The target was the divalent-cation tolerance protein CutA from Candidatus Micrarchaeota.

Target sequence: MIIVLTTYSNKKKAQGIAKEIIKQNLAACVNVIKIESSHYKWNGKFCETGEFLLVIKTANKNYKRLEKFIKKNHPYKMPEIIQLKVSGGFSAYLDWVDQAI

Starting minibinder sequence: RPNEMTLAEIAAQGRRRVAEARAAGDAEEEAEDREVLRFNMELRLEADGEDRELTPEERDLAYRVIREV

The predicted pose of the binder on its target:
Amino acid sequence: MIIVLTTYSNKKKAQGIAKEIIKQNLAACVNVIKIESSHYKWNGKFCETGEFLLVIKTANKNYKRLEKFIKKNHPYKMPEIIQLKVSGGFSAYLDWVDQAI
Amino acid sequence: RPNEMTLAEIAAQGRRRVAEARAAGDAEEEAEDREVLRFNMELRLEADGEDRELTPEERDLAYRVIREV
């Protein structure tokens, strides 16, 4: 399985995307997490903003479909879309993630 | 927010994707892009008032796009 991370500026947008990801069978589970603050530079200017993180648990085979969906539905000009390989875990949970989709 | 597209920019991008899929004769991609554009507009209307209220112009644009797709 993999974890995919992406961020949104608005709680309801993050929740709406999470619900649609599940509805389209693109992931087994999606968590919505409040980010207290994000710190970055944009066009040489320091920026600080609050955001919402999606933690998306899905099968490796779904990454391309999931990335396409996130890109087409993302309000950011340069969205964060990254994947992390899960090196191991509780086998019943890992199997559930891979079978649910 | 400097990274975030406006509702008008999102609508324009979605309309371009639909038009490009149609021109390519890719009916499956066109149908997908129509549903994505509808979903994006509906999500913006549902999120109205959370960070800020949509302007009347923004709401009108979102409703028009939903009707078109």

All structures and binding effects described here were computed, and would need confirmation by experiment.

## Mutant 1: Asp33Glu

Asp33, in the binder's second helix, formed a salt bridge with target Lys72. Modelling placed Asp33Glu level with the parent, the best design so far. Glu33 kept the bridge, suggesting that either acid could reach this flexible lysine. The starting design remained the parent.

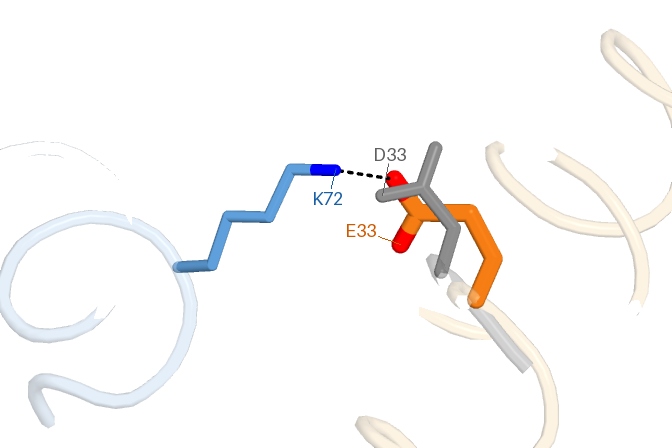
Asp33Glu beside target Lys72, with the old side chain gray, the new one orange and target residues blue. Dashes in these pictures mark polar contacts in a single prediction; some don't hold up in repeat predictions, and the text doesn't count them.

## Mutant 2: Glu29Tyr

Glu29, in the same helix, paired with target Lys68 and Lys72. Glu29Tyr was expected to leave binding unchanged and was not kept. The tyrosine only grazed Lys68, but binder Glu32 picked up a salt bridge to Lys72, so neighbouring acids may have covered the loss.

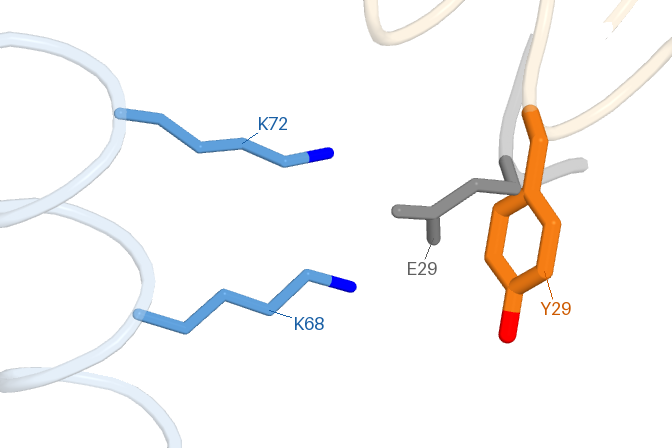
Glu29Tyr with target Lys68 and Lys72.

## Mutant 3: Pro2Met

Pro2, in the binder's N-terminal loop, rested against target Trp42. According to the model, Pro2Met likely had no effect on binding. Methionine stayed on Trp42 and also reached target Lys45, but the added contact apparently counted for little, and proline was retained.

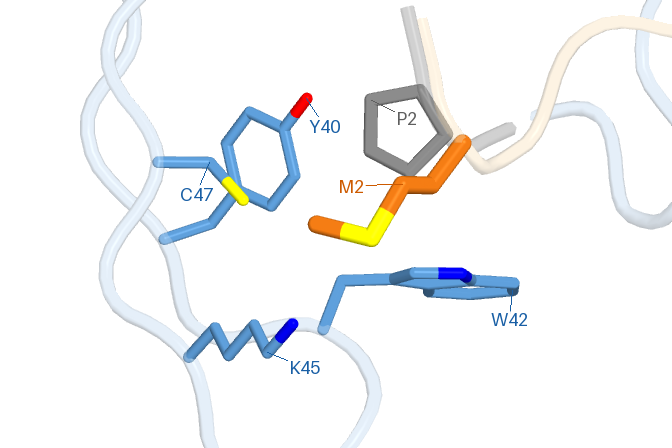
Pro2Met with target Tyr40, Trp42, Lys45 and Cys47.

## Mutant 4: Leu43Trp

Leu43, in the second helix, packed against target Lys13 and Ile17. The Leu43Trp interaction kept the parent's predicted strength. The indole lay against target Asn10 and Lys13 and left Ile17, so its bulk seemed to exchange contacts without improving the fit. Leucine stayed.

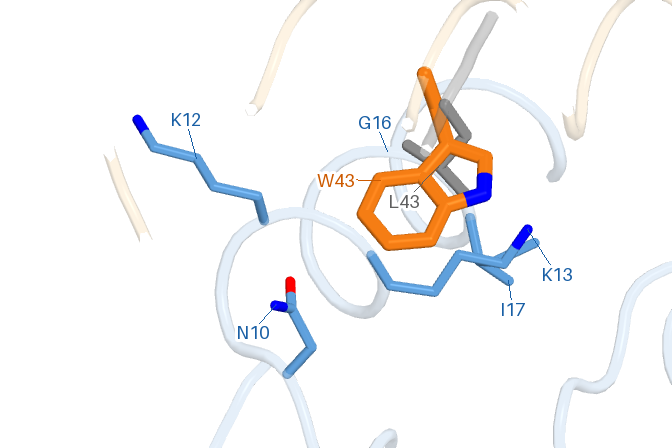
Leu43Trp with target Asn10, Lys12, Lys13, Gly16 and Ile17.

## Mutant 5: Val36Thr

Val36, also in the second helix, leaned on target Lys72. The calculation put Val36Thr on a par with the parent, and it was not adopted. Threonine, which shares valine's branched shape, packed on the same lysine, and its hydroxyl found no hydrogen-bond partner on the target.

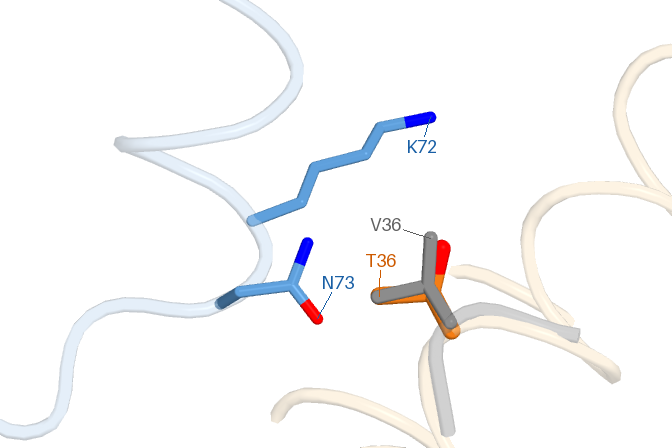
Val36Thr with target Lys72 and Asn73.

## Mutant 6: Asp51Lys

Asp51, in the loop after the second helix, touched and hydrogen-bonded to target Asn10. Asp51Lys was predicted to leave binding as it was. Lysine scarcely met Asn10, and binder Glu50 lost its hydrogen bond to the backbone of target Lys12, which suggested that these loop contacts contributed little. The parent was unchanged.

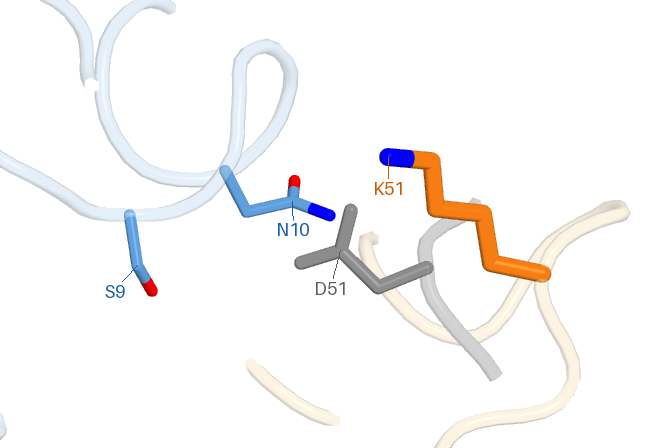
Asp51Lys with target Ser9 and Asn10.

## Mutant 7: Pro2Thr

The Pro2Thr mutation put a small polar residue where proline had packed on target Trp42. The model indicated no likely change in binding. Thr2 hydrogen-bonded to Trp42 instead and, like methionine, was not carried forward. Position 2 appeared to tolerate quite different chemistries.

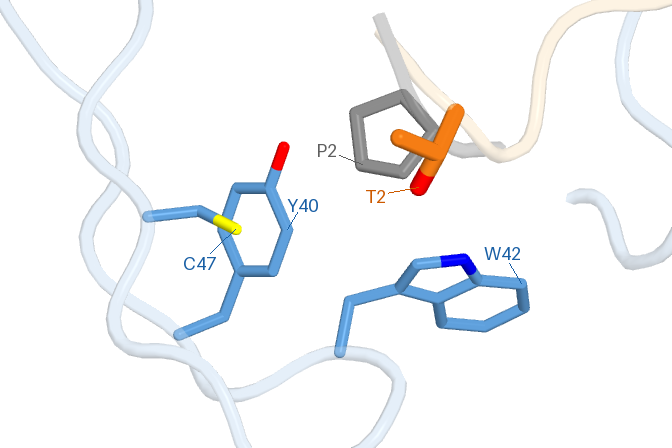
Pro2Thr with target Tyr40, Trp42 and Cys47.

## Mutant 8: Glu32Gln

Glu32, in the second helix, made a salt bridge with target Lys68. The Glu32Gln mutant matched the parent's computed binding strength and was set aside. The neutral amide only brushed Lys68 and Lys72. Binder Glu29 and Asp33 remained, probably making this one charge dispensable.

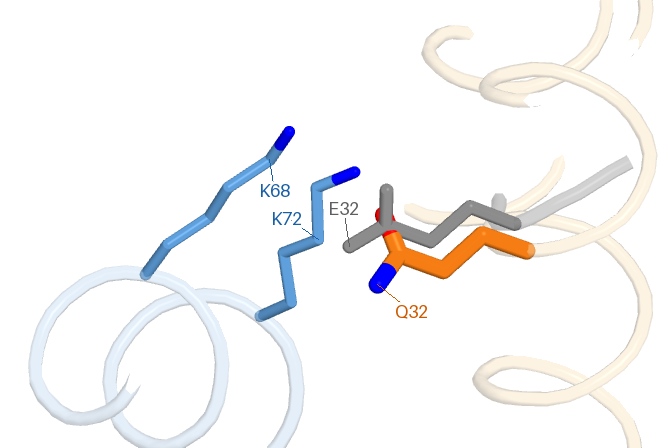
Glu32Gln with target Lys68 and Lys72.

## Mutant 9: Asn3Ile

Asn3, in the N-terminal loop, packed on target Trp42 and Tyr76. Its main chain hydrogen-bonded to that of target Lys77, and its side chain to the backbone of Lys77 and Met78. Modelling placed Asn3Ile below the parent, and it was rejected. No reliable bound pose emerged, plausibly because isoleucine's side chain cannot form hydrogen bonds.

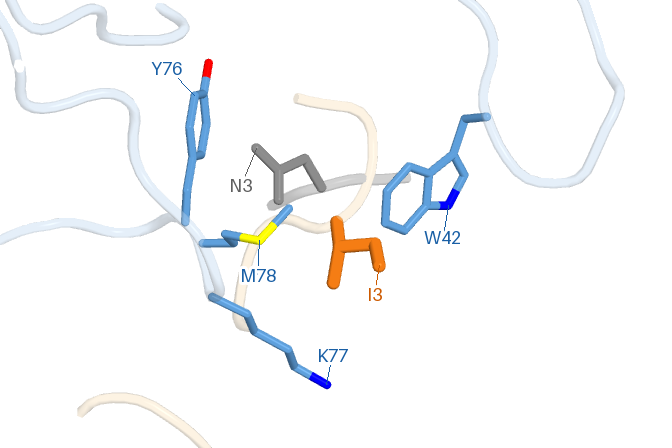
Asn3Ile with target Trp42, Tyr76, Lys77 and Met78.

## Mutant 10: Arg1Asn

Arg1, at the binder's N-terminus, lay on target Ser9 and hydrogen-bonded to the backbone of Ser9 and Gly50. Arg1Asn was expected to strengthen binding, and the mutant became the parent. Asn1 packed on target Thr49 and Tyr76 and hydrogen-bonded to Tyr76, while binder Asn3 gained packing on target Met78. The short amide may have seated the loop more closely, and it also removed a positive charge near a lysine-rich surface.

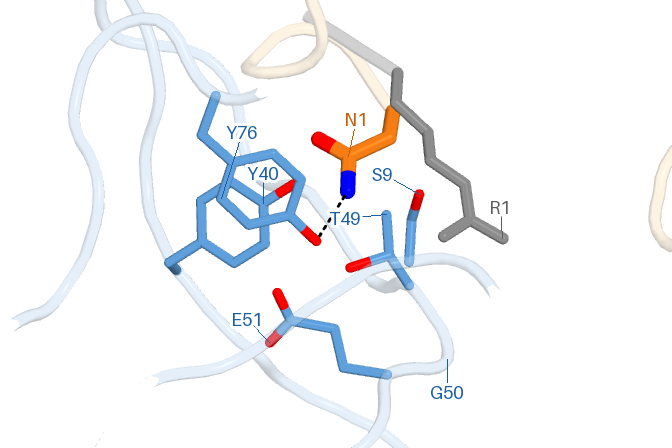
Arg1Asn with target Ser9, Tyr40, Thr49, Gly50, Glu51 and Tyr76.

## Mutant 11: Glu4Arg

In the new parent, Glu4 of the N-terminal loop hydrogen-bonded to target Ser9 and packed on Tyr76. According to the model, Glu4Arg likely diminished binding, so glutamate stayed. The mutant could not be placed on the target with confidence. Arginine probably could not replace the carboxylate as a hydrogen-bond acceptor, and nearby target Lys13 may have repelled it.

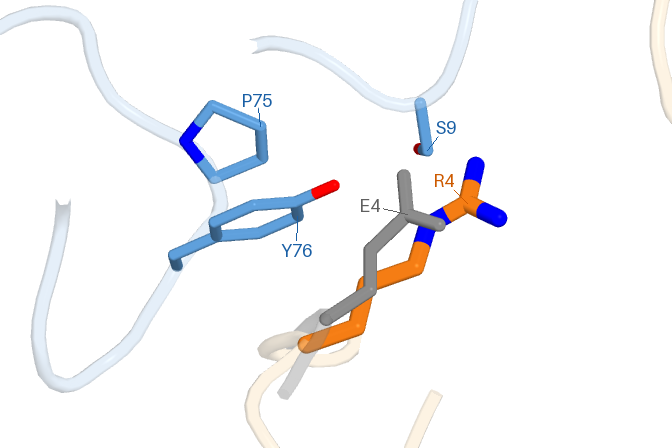
Glu4Arg with target Ser9, Pro75 and Tyr76.

## Mutant 12: Asn3His

Asn3 now packed on target Trp42, Tyr76 and Met78 and still bonded to the backbone of Lys77 and Met78. The Asn3His interaction lost predicted strength against the parent, and the mutation was dropped. Histidine packed on target Tyr40, Trp42 and Tyr76 and preserved the main-chain bond with Lys77, but the side-chain hydrogen bonds disappeared. Polarity alone seemed insufficient without the geometry of asparagine's amide.

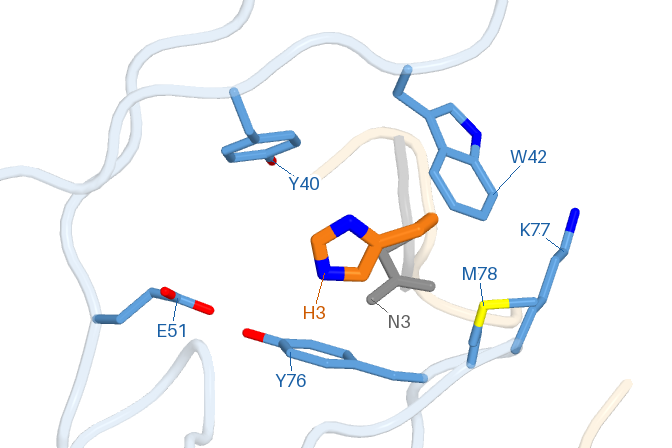
Asn3His with target Tyr40, Trp42, Glu51, Tyr76, Lys77 and Met78.

## Mutant 13: Asn3Ile with Asn1 present

Asn3Ile was tested again, removing the same amide from the backbone of target Lys77 and Met78, this time in the parent carrying Asn1. The calculation put it far below that parent, and it was discarded. Again the pose was uncertain, consistent with the amide anchoring the loop whether arginine or asparagine occupied position 1.

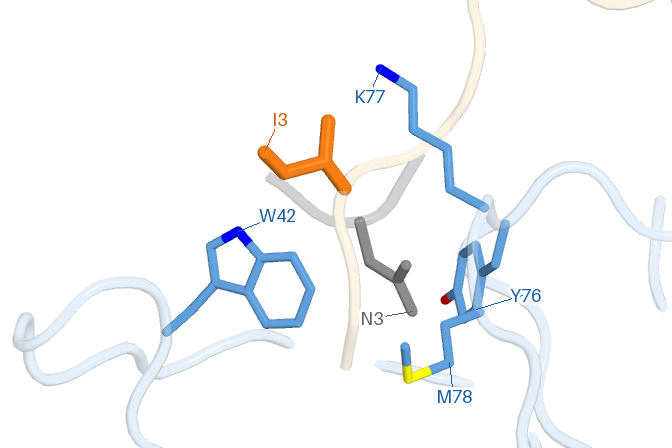
Asn3Ile with target Trp42, Tyr76, Lys77 and Met78.

## Mutant 14: Asn1Leu

Binder Asn1 touched target Thr49 and Tyr76 and hydrogen-bonded to the latter. Asn1Leu was predicted to weaken binding and was not kept. Leucine held no consistent contact with the target, and binder Asn3 lost its packing on Met78. Because leucine is also uncharged, the earlier gain probably owed something to asparagine's hydrogen bond, beyond the removal of arginine's charge.

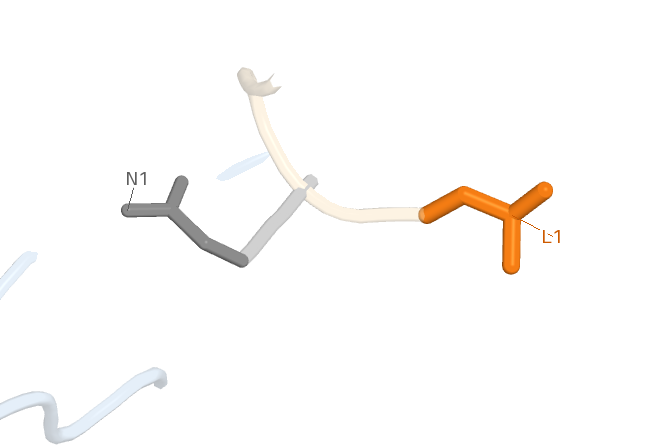
Asn1Leu, with the old binder overlaid on the new pose and no target residue near enough to draw.

## Mutant 15: Arg44Glu

Arg44, in the second helix, had no lasting target contact in the parent, although in the starting design it had sat close to the like-charged target Lys13. The model indicated that Arg44Glu likely enhanced binding, and this mutant became the parent. Glu44 formed a salt bridge with Lys13, and binder Ala47 packed against the same lysine. Reversing the charge presumably turned an unfavorable neighbour into a partner.

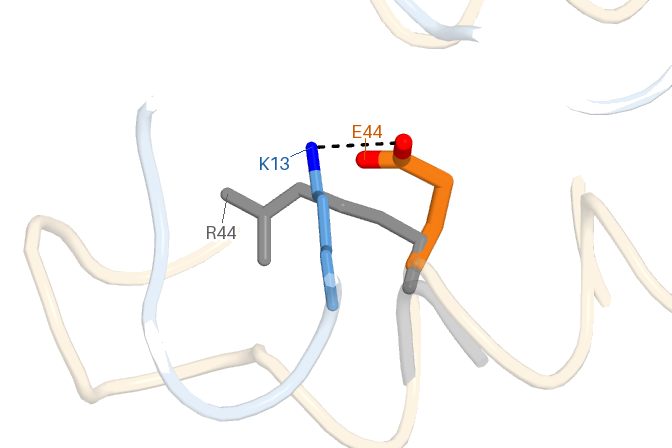
Arg44Glu with target Lys13.

## Mutant 16: Val36Ser

Binder Val36 still packed against target Lys72. The Val36Ser interaction gained predicted strength over the parent, and the mutation was kept. Serine hydrogen-bonded to target Asn73 and to the backbone of Lys72, while binder Asn40 gained packing on Asn73. Threonine had offered a hydroxyl here without benefit, albeit in an earlier parent, so serine's smaller, unbranched side chain may have let the hydroxyl reach these partners.

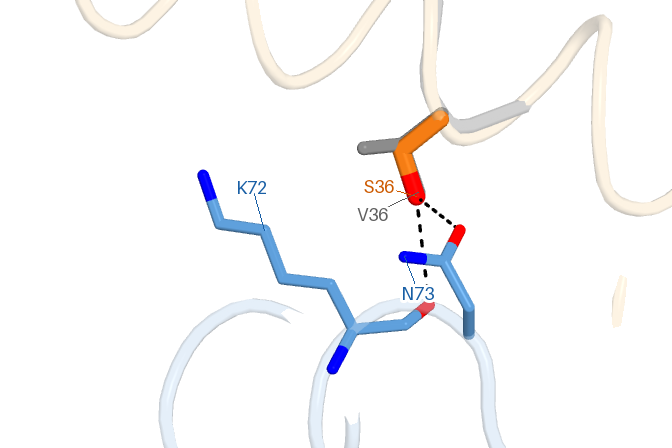
Val36Ser with target Lys72 and Asn73.

## Final design and interface requirements

The best design combined Arg1Asn, Arg44Glu and Val36Ser. It was predicted to bind far better than the starting design, and its interface was modelled with confidence.

Final sequence: NPNEMTLAEIAAQGRRRVAEARAAGDAEEEAEDRESLRFNMELELEADGEDRELTPEERDLAYRVIREV

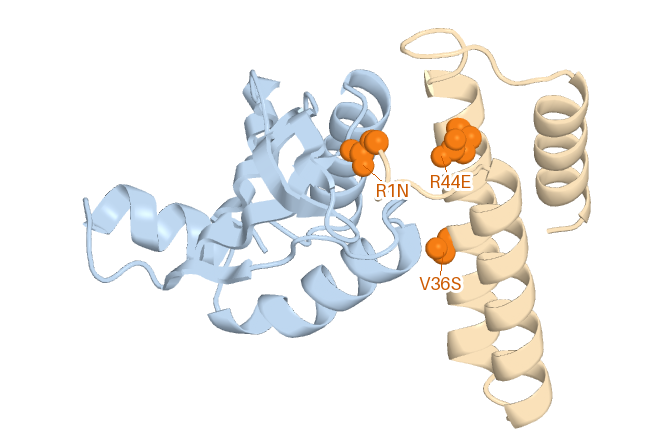
The final complex, with the target pale blue, the binder pale orange and side chains that differ from the start as orange spheres.

The predictions favored an N-terminal binder loop held by precisely placed polar groups. They preferred asparagine at position 1 against target Tyr76, asparagine at position 3 against the backbone of target Lys77 and Met78, and glutamate at position 4 near target Ser9 and Lys13. Leucine at position 1, isoleucine or histidine at position 3 and arginine at position 4 were the residues to avoid.

Along the second helix, the predictions favored glutamate over arginine at position 44, opposite target Lys13, and serine over valine at position 36, beside target Lys72 and Asn73. Binder Glu29, Glu32 and Asp33 faced target Lys68 and Lys72, although the charge at either 29 or 32 could be removed without predicted cost. Binder Phe39 and Leu43 supplied nonpolar packing around target Ile17, and enlarging Leu43 brought no computed gain. Positions 2 and 51 tolerated the substitutions tried. Binder Met5 and Ile10 on target Pro75, and Arg17 and Asn40 on the backbone of target Lys72, also belonged to the interface, but they, like Phe39, were never varied, so their importance remained untested.